Side-chain requirements for a nanobody against TonB

An exposed protein strand poses a particular chemical problem. A partner can hydrogen bond to its backbone, but those bonds largely replace ones already made with water, so affinity and specificity also depend on the surrounding side chains. At the site considered here, on the energy transducer TonB from Sphingomonas, these mix hydrocarbon surface with acidic and basic groups. The binder is a nanobody of 124 residues.

Target sequence: MDETPPRWLRGRLNDGDYPGAVGEAGIHGTVTVKFMVWTDGRVRTCEILRSSGNPTLDDTTCRLIQKRFRYRPSLDADGHPVPAWLIENHEWVIQGG

Starting nanobody: EVQLVESGGGLVRAGGSLRLSCAASLRGIYSSHLRYGWFRQDPGKEREFVAAIAKYSDSTSYPDSVKGRFTISKDNARNAVYLQMNNLKPEDTAVYYCAVDLIGSGNPDEYDYWGQGTQVTVSS

This is the structural model for those sequences.
Amino acid sequence: MDETPPRWLRGRLNDGDYPGAVGEAGIHGTVTVKFMVWTDGRVRTCEILRSSGNPTLDDTTCRLIQKRFRYRPSLDADGHPVPAWLIENHEWVIQGG
Amino acid sequence: EVQLVESGGGLVRAGGSLRLSCAASLRGIYSSHLRYGWFRQDPGKEREFVAAIAKYSDSTSYPDSVKGRFTISKDNARNAVYLQMNNLKPEDTAVYYCAVDLIGSGNPDEYDYWGQGTQVTVSS
Repeated sequence: MDETPPRWLRGRLNDGDYPGAVGEAGIHGTVTVKFMVWTDGRVRTCEILRSSGNPTLDDTTCRLIQKRFRYRPSLDADGHPVPAWLIENHEWVIQGG
Repeated sequence: EVQLVESGGGLVRAGGSLRLSCAASLRGIYSSHLRYGWFRQDPGKEREFVAAIAKYSDSTSYPDSVKGRFTISKDNARNAVYLQMNNLKPEDTAVYYCAVDLIGSGNPDEYDYWGQGTQVTVSS
């Protein structure tokens, strides 16, 4: 059995998570994050690979991913959980101002 | 651990064909947005985008200079990427590089990992 990737179980970024002052200013963008899914399925670190253009959106994305996201961890060839890096894009969009 | 290894380069006459291969290993790093790319570079010139393919969709892109002559393809089971080059011209002479764009931005300047390159020489 080859190594298997982590599998997302739960955790989302929602419209209500949009930082208020940033949302009122009409600021939007896509942030690309690299984060480690640990052997317990939790996110241990989060790094910005590509900024949204706004540091508050970047920080909010990483903070909420670390707080909320849960995975089935990656497994090695012997079926043991191992840490793995995931790379995801998150798009912050304007929801009616 | 990331390792990209190109092969299949060589000398060919104008009008001929070559197929380049890239063995691409990205252990412990997973991205659903990943794109593979081929680039080429002449000595003393800037690196030129040649082709890209998404790992998890049918999306491909090519510049006009190679469109219709070059085809990128993939074999995810073998972690391999290919570049079929037909109707080669002397101006296609270059070192060809396999590359990976982890975020799938589509921006040629934002590829993260690169192979060592394989020489393609097209003689008149």

Every structure and outcome below is a computational prediction, and none has been tested experimentally. Residues are numbered sequentially along each chain, without an antibody numbering scheme.

In the starting model, the nanobody's CDR1 loop pairs its backbone with TonB W85 and I87, while CDR3 reaches across to TonB T32, R50, I87 and N89. Each variant mutates the best design so far, called the incumbent, and is judged against it.

The first variant, G28W+Y30I, alters CDR1. G28 forms a backbone hydrogen bond with TonB W85. Y30 pairs its backbone with TonB W85 and I87, hydrogen bonds to E3, and rests against P5, P6, A84 and L86. The variant is predicted to diminish binding, and no reliable complex emerges. Tryptophan may crowd the strand, or isoleucine may cover too little of the proline-rich surface, but the two effects cannot be separated.

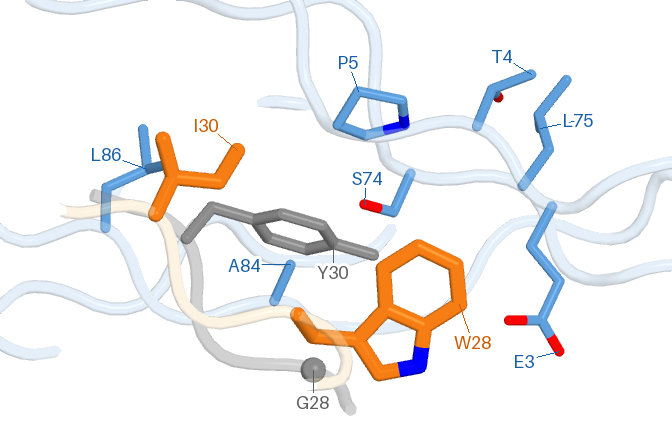
G28W+Y30I near TonB E3, P5, A84 and L86, with old side chains in gray, new ones in orange and target residues in blue. Throughout, dashed lines are the polar contacts of just the one model drawn; the text counts only contacts that most of the models share.

L102F enlarges a CDR3 leucine that lies against TonB I87. Predicted binding is essentially unchanged, and the starting design is retained. The variant's placement is uncertain, so what the ring touches is unknown.

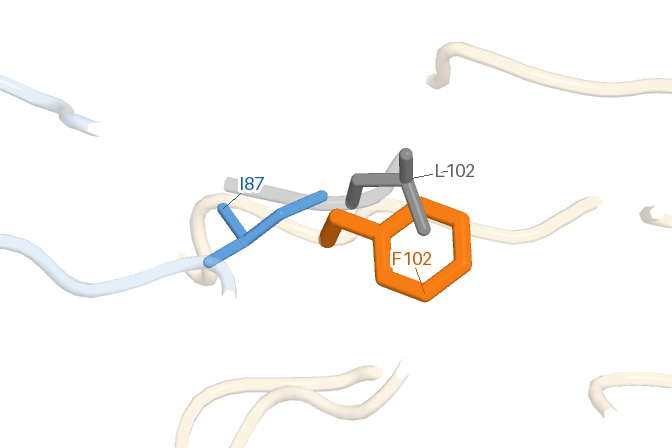
L102F beside TonB I87.

R27K+Y30L shortens an arginine that only grazes TonB E3 and replaces the tyrosine covering TonB P5, P6, A84 and L86. Together these mutations are predicted to diminish binding. No dependable geometry is available, though losing the extensive tyrosine contact seems a likelier cause than exchanging one peripheral cation for another.

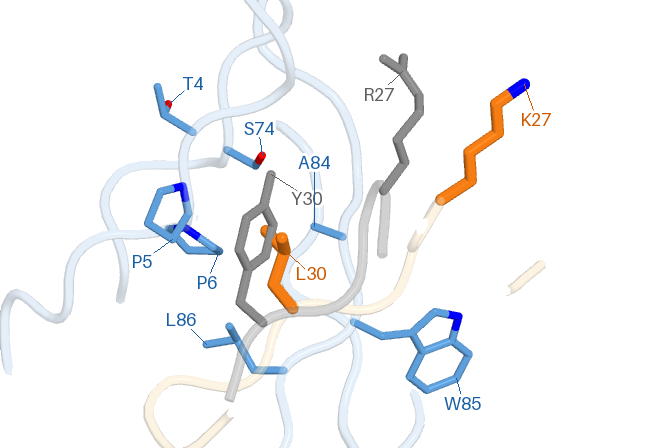
R27K+Y30L near TonB P5, P6, A84 and L86.

G28I+P108R changes the glycine bonded to TonB W85 and a CDR3 proline with no persistent target contact. The prediction is diminished binding, with the nanobody's position unresolved. A branched side chain could hinder strand pairing, and removing proline could loosen CDR3, so neither can be singled out.

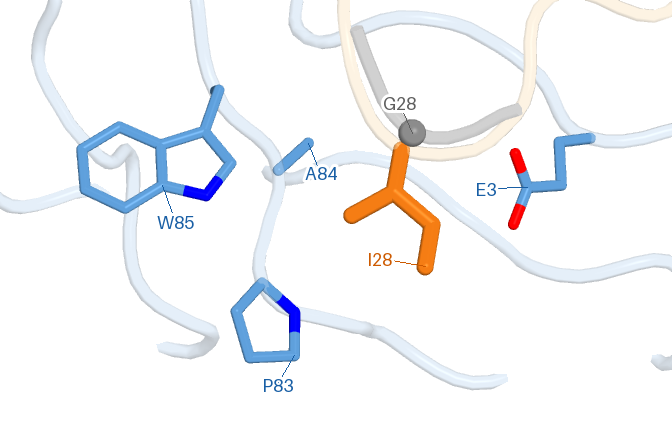
G28I near TonB E3, P83, A84 and W85.

R27K+I103W combines the lysine near TonB E3 with a mutation of I103, which touches TonB T32 and R50 and hydrogen bonds to N89 through its backbone. This pair is predicted to diminish binding and gives no trustworthy complex. The indole may be too bulky here, although R27K could also contribute.

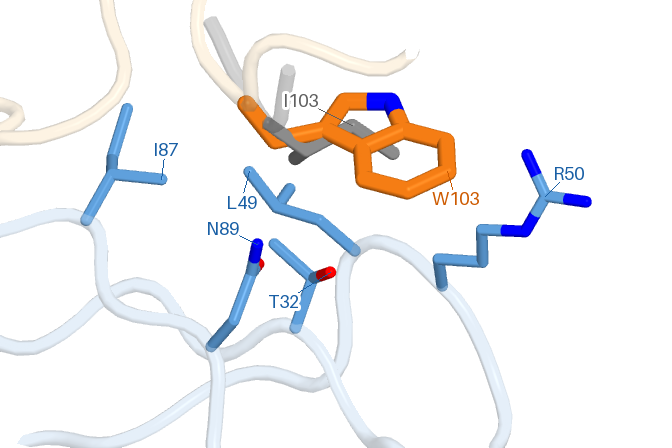
I103W among TonB T32, L49, R50, I87 and N89.

L102K puts a charge in place of the leucine that contacts TonB I87. It is predicted to diminish binding, and the modelled arrangement is unreliable. Since phenylalanine is tolerated, a reasonable inference is that this position needs a nonpolar side chain, whereas lysine would pay to shed water beside a hydrocarbon.

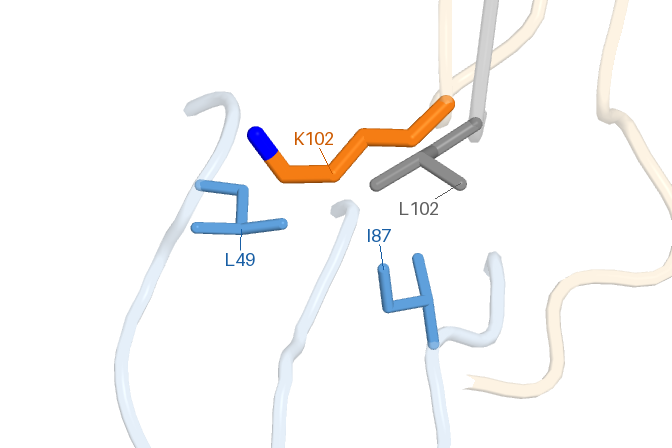
L102K beside TonB L49 and I87.

R27F+Y30R replaces both the arginine at the edge of TonB E3 and the tyrosine over the TonB prolines. The exchange is predicted to diminish binding. Its contacts cannot be assigned with confidence, but arginine is plausibly a poor match for the mostly nonpolar patch under position 30. The part played by R27F is unknown.

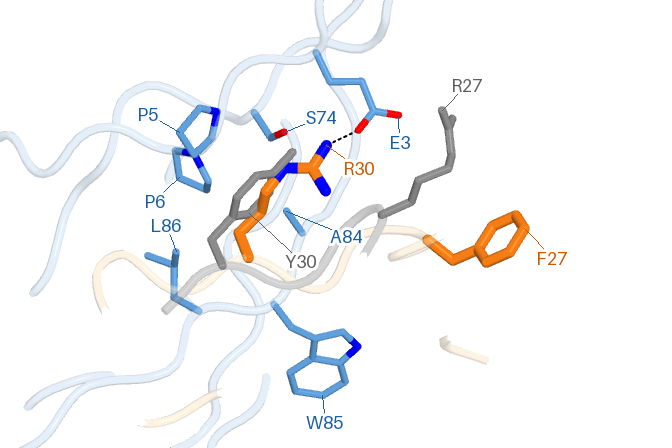
R27F+Y30R near TonB E3, P5, P6 and L86.

G28F adds a side chain where glycine offers only its backbone bond to TonB W85. The mutation is predicted to boost binding, and this variant becomes the incumbent. The backbone bond survives, and the ring settles against TonB E3, D76, V82 and A84. Filling this previously unused space probably outweighs the loss of the Y30 hydrogen bond to TonB E3 and the I103 contact with TonB R50.

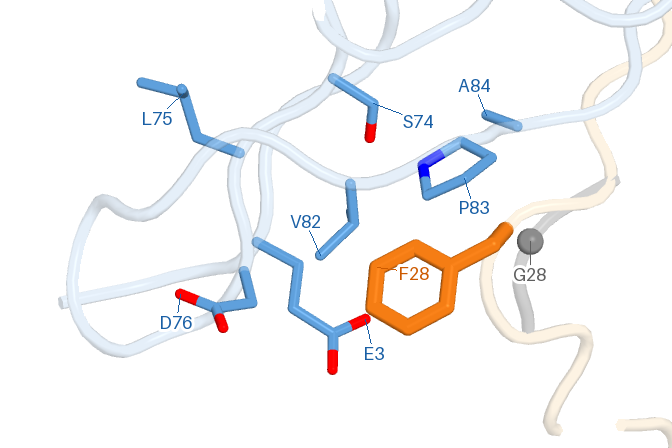
G28F among TonB E3, D76, V82 and A84.

F28M substitutes a flexible chain for the ring lying against TonB E3, D76, V82 and A84. Binding is predicted to diminish, and no well-defined complex is obtained. Hydrophobicity alone thus appears insufficient, perhaps because methionine lacks a flat face.

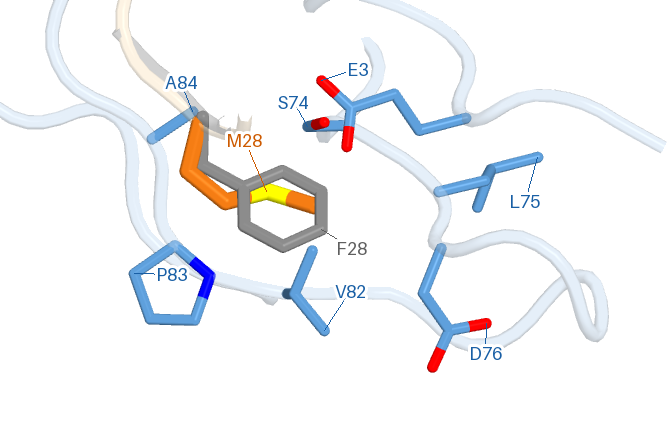
F28M near TonB E3, D76, V82 and A84.

Y30L+E110D removes the ring over TonB P5, P6, A84 and L86 and shortens the CDR3 glutamate that forms a salt bridge with TonB R50. The combination is predicted to diminish binding sharply, leaving the docking uncertain. Leucine may cover less surface and aspartate may fall short of the arginine, which would weaken both loops' hold at once.

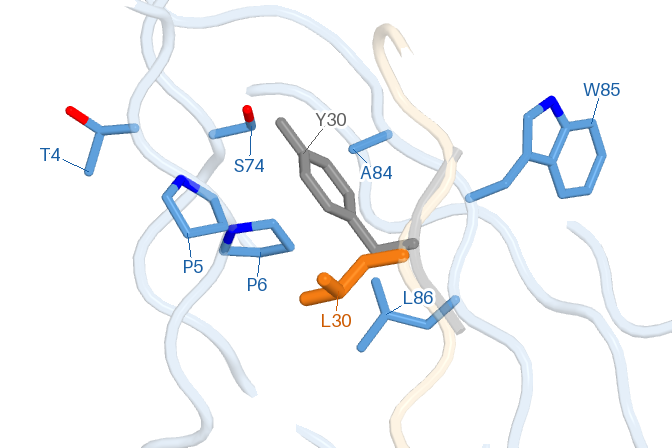
Y30L near TonB P5, P6, A84 and L86.

F28R places a cation where phenylalanine contacts TonB E3, D76, V82 and A84. Predicted binding stays about level, and the incumbent keeps F28. The arginine preserves the backbone bond to TonB W85, lies along V82 and A84, and forms a salt bridge with E3. Its flat, charged tip apparently compensates for the ring at a site that is partly nonpolar and partly acidic.

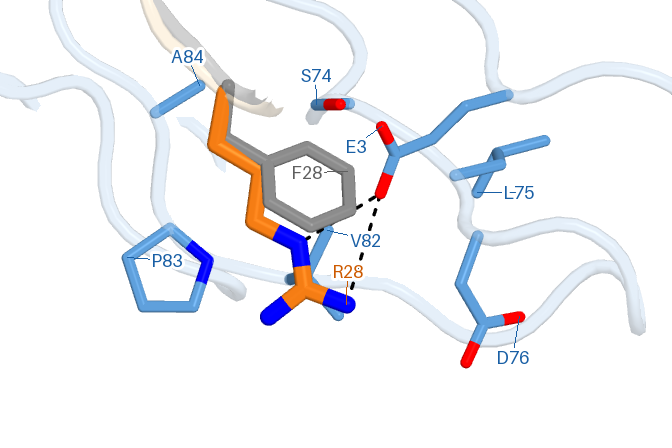
F28R among TonB E3, D76, V82 and A84.

I103S makes a small polar residue of the isoleucine, which in the incumbent touches TonB T32 and L49. This change is predicted to boost binding and is carried forward with G28F. Of those contacts, serine keeps only T32. Nanobody E110 draws closer to TonB R50, adding a hydrogen bond involving the backbone, and D112 gains a salt bridge to the same arginine, while H33 loses contact with TonB E88 and its hydrogen bonds to N89. The smaller residue probably lets CDR3 settle nearer R50.

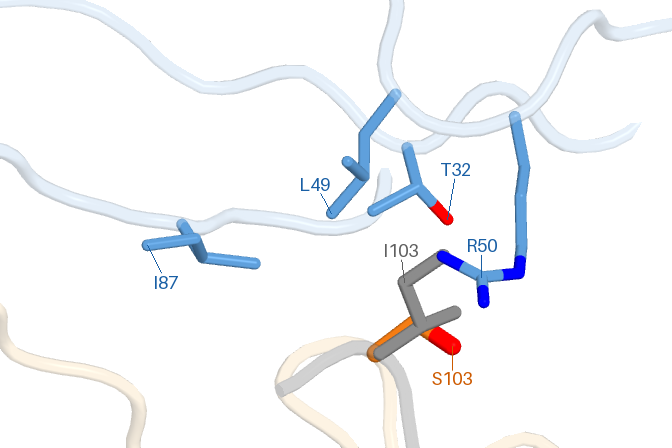
I103S near TonB T32, L49, R50 and I87.

Y30W+Y111K changes the tyrosine over TonB P5, P6, A84 and L86 and a CDR3 tyrosine that only brushes TonB R50. The pair is predicted to boost binding, and both mutations enter the incumbent. W30 keeps the strand pairing and spreads over TonB E3, T4, P5, P6 and L86. K111 lies against TonB L49 and hydrogen bonds to the backbone of I48. Nanobody E110 releases TonB R50, which S105 now touches, and H33 gains contact with TonB N89. Broader coverage of the prolines and a new CDR3 anchor are both plausible causes, and neither is tested alone.

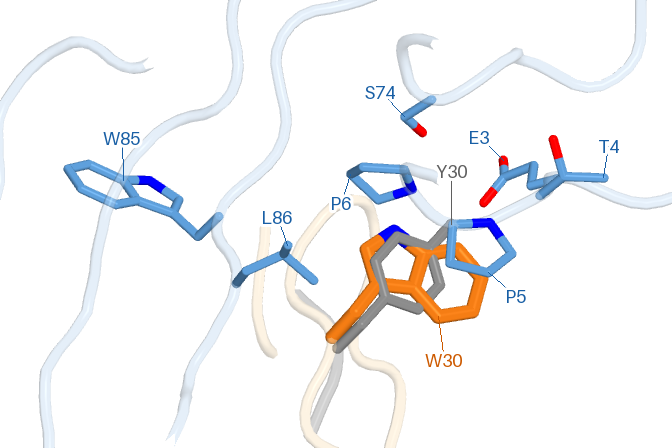
Y30W near TonB E3, T4, P5, P6 and L86.

H33Y replaces a CDR1 histidine that rests against TonB E88 and N89. It leaves predicted binding much the same and is not adopted. Tyrosine adds contact with TonB I87 and hydrogen bonds to E88 and the N89 backbone, but such bonds may only repay the cost of displacing water.

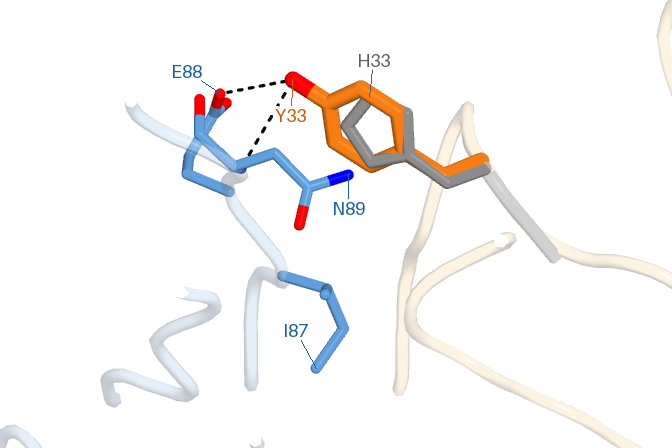
H33Y beside TonB I87, E88 and N89.

F28Y adds a hydroxyl to the ring seated against TonB E3, D76, V82 and A84. It is predicted to diminish binding greatly. The backbone bond to TonB W85 persists, but the ring retains only V82. In CDR3, L102 and K111 lose TonB L49, and K111 loses its bond to TonB I48. The hydroxyl may not fit, displacing the ring and shifting the whole nanobody.

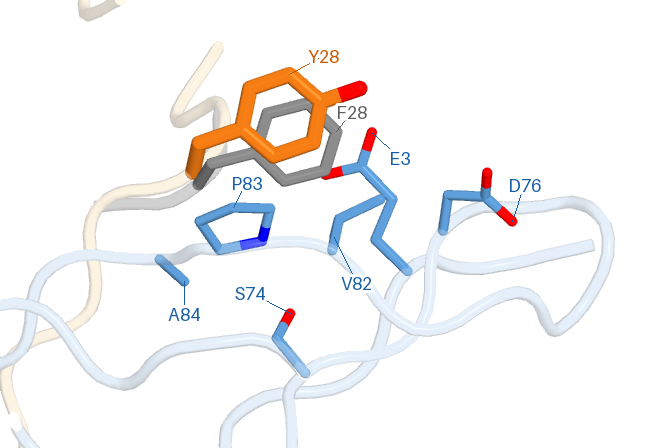
F28Y near TonB E3, D76, V82 and A84.

F28S trades the same ring, with its contacts to TonB E3, D76, V82 and A84, for a small hydroxyl side chain. Here the prediction is greatly diminished binding. Serine hydrogen bonds to TonB E3 and keeps the W85 pairing, but leaves V82 and A84 uncovered, a likely source of the loss. Nanobody E110 regains its salt bridge to TonB R50, while K111 parts from TonB I48 and L49, and Y113 loses a hydrogen bond to TonB K34.

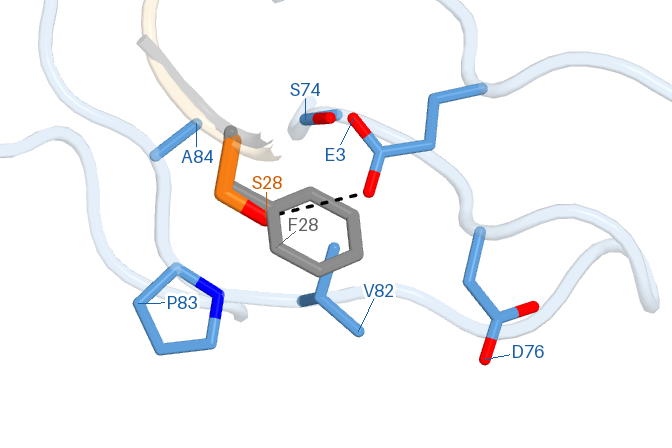
F28S near TonB E3, D76, V82 and A84.

I29V trims one carbon from a CDR1 isoleucine that leans on TonB W85. This mutation is predicted to diminish binding severely. Valine still touches W85, so the local contacts do not explain the result. Elsewhere, K111 leaves TonB I48 and L49 and S105 leaves TonB R50, while R27 meets TonB E3 and E110 bridges to TonB R50. The isoleucine may help set the orientation of the nanobody.

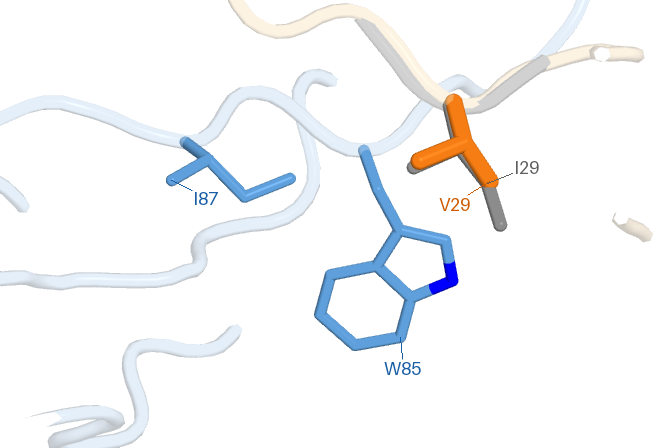
I29V beside TonB W85 and I87.

The best design overall carries G28F+Y30W+I103S+Y111K. It is predicted to bind far better than the starting nanobody, although confidence in its modelled interface is only moderate.

Final nanobody: EVQLVESGGGLVRAGGSLRLSCAASLRFIWSSHLRYGWFRQDPGKEREFVAAIAKYSDSTSYPDSVKGRFTISKDNARNAVYLQMNNLKPEDTAVYYCAVDLSGSGNPDEKDYWGQGTQVTVSS

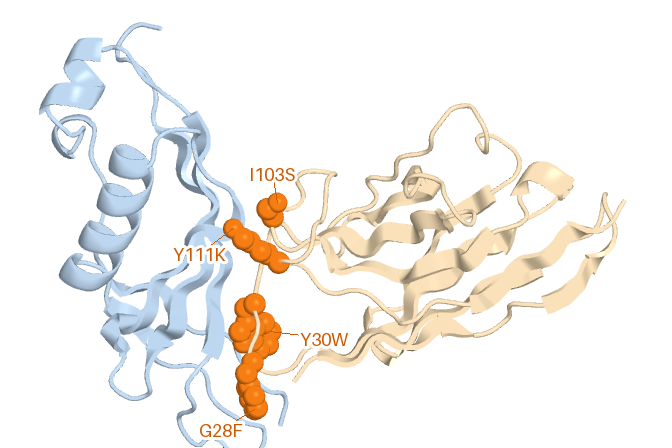
The final complex, with TonB in pale blue, the nanobody in pale orange and side chains that differ from the start as orange spheres.

The predictions favor a binder whose CDR1 pairs with the backbone of TonB W85 and I87 and covers the surfaces alongside. Position 28 is best served by phenylalanine against TonB V82 and A84, or by arginine that also reaches E3. Position 29 favors isoleucine against TonB W85. Position 30 appears to want a large aromatic over TonB P5, P6 and L86, although it is only ever changed together with another residue. Position 33 accepts histidine or tyrosine.

In CDR3, the predictions favor a nonpolar residue at 102 beside TonB L49 and I87, and a small one at 103 near TonB T32. Lysine at 111, reaching the backbone of TonB I48, belongs to the preferred arrangement, whereas the salt bridge from E110 to TonB R50 appears dispensable. They argue against methionine, tyrosine or serine at 28, valine at 29 and lysine at 102, and more tentatively against nonaromatic residues at 30 and tryptophan at 103.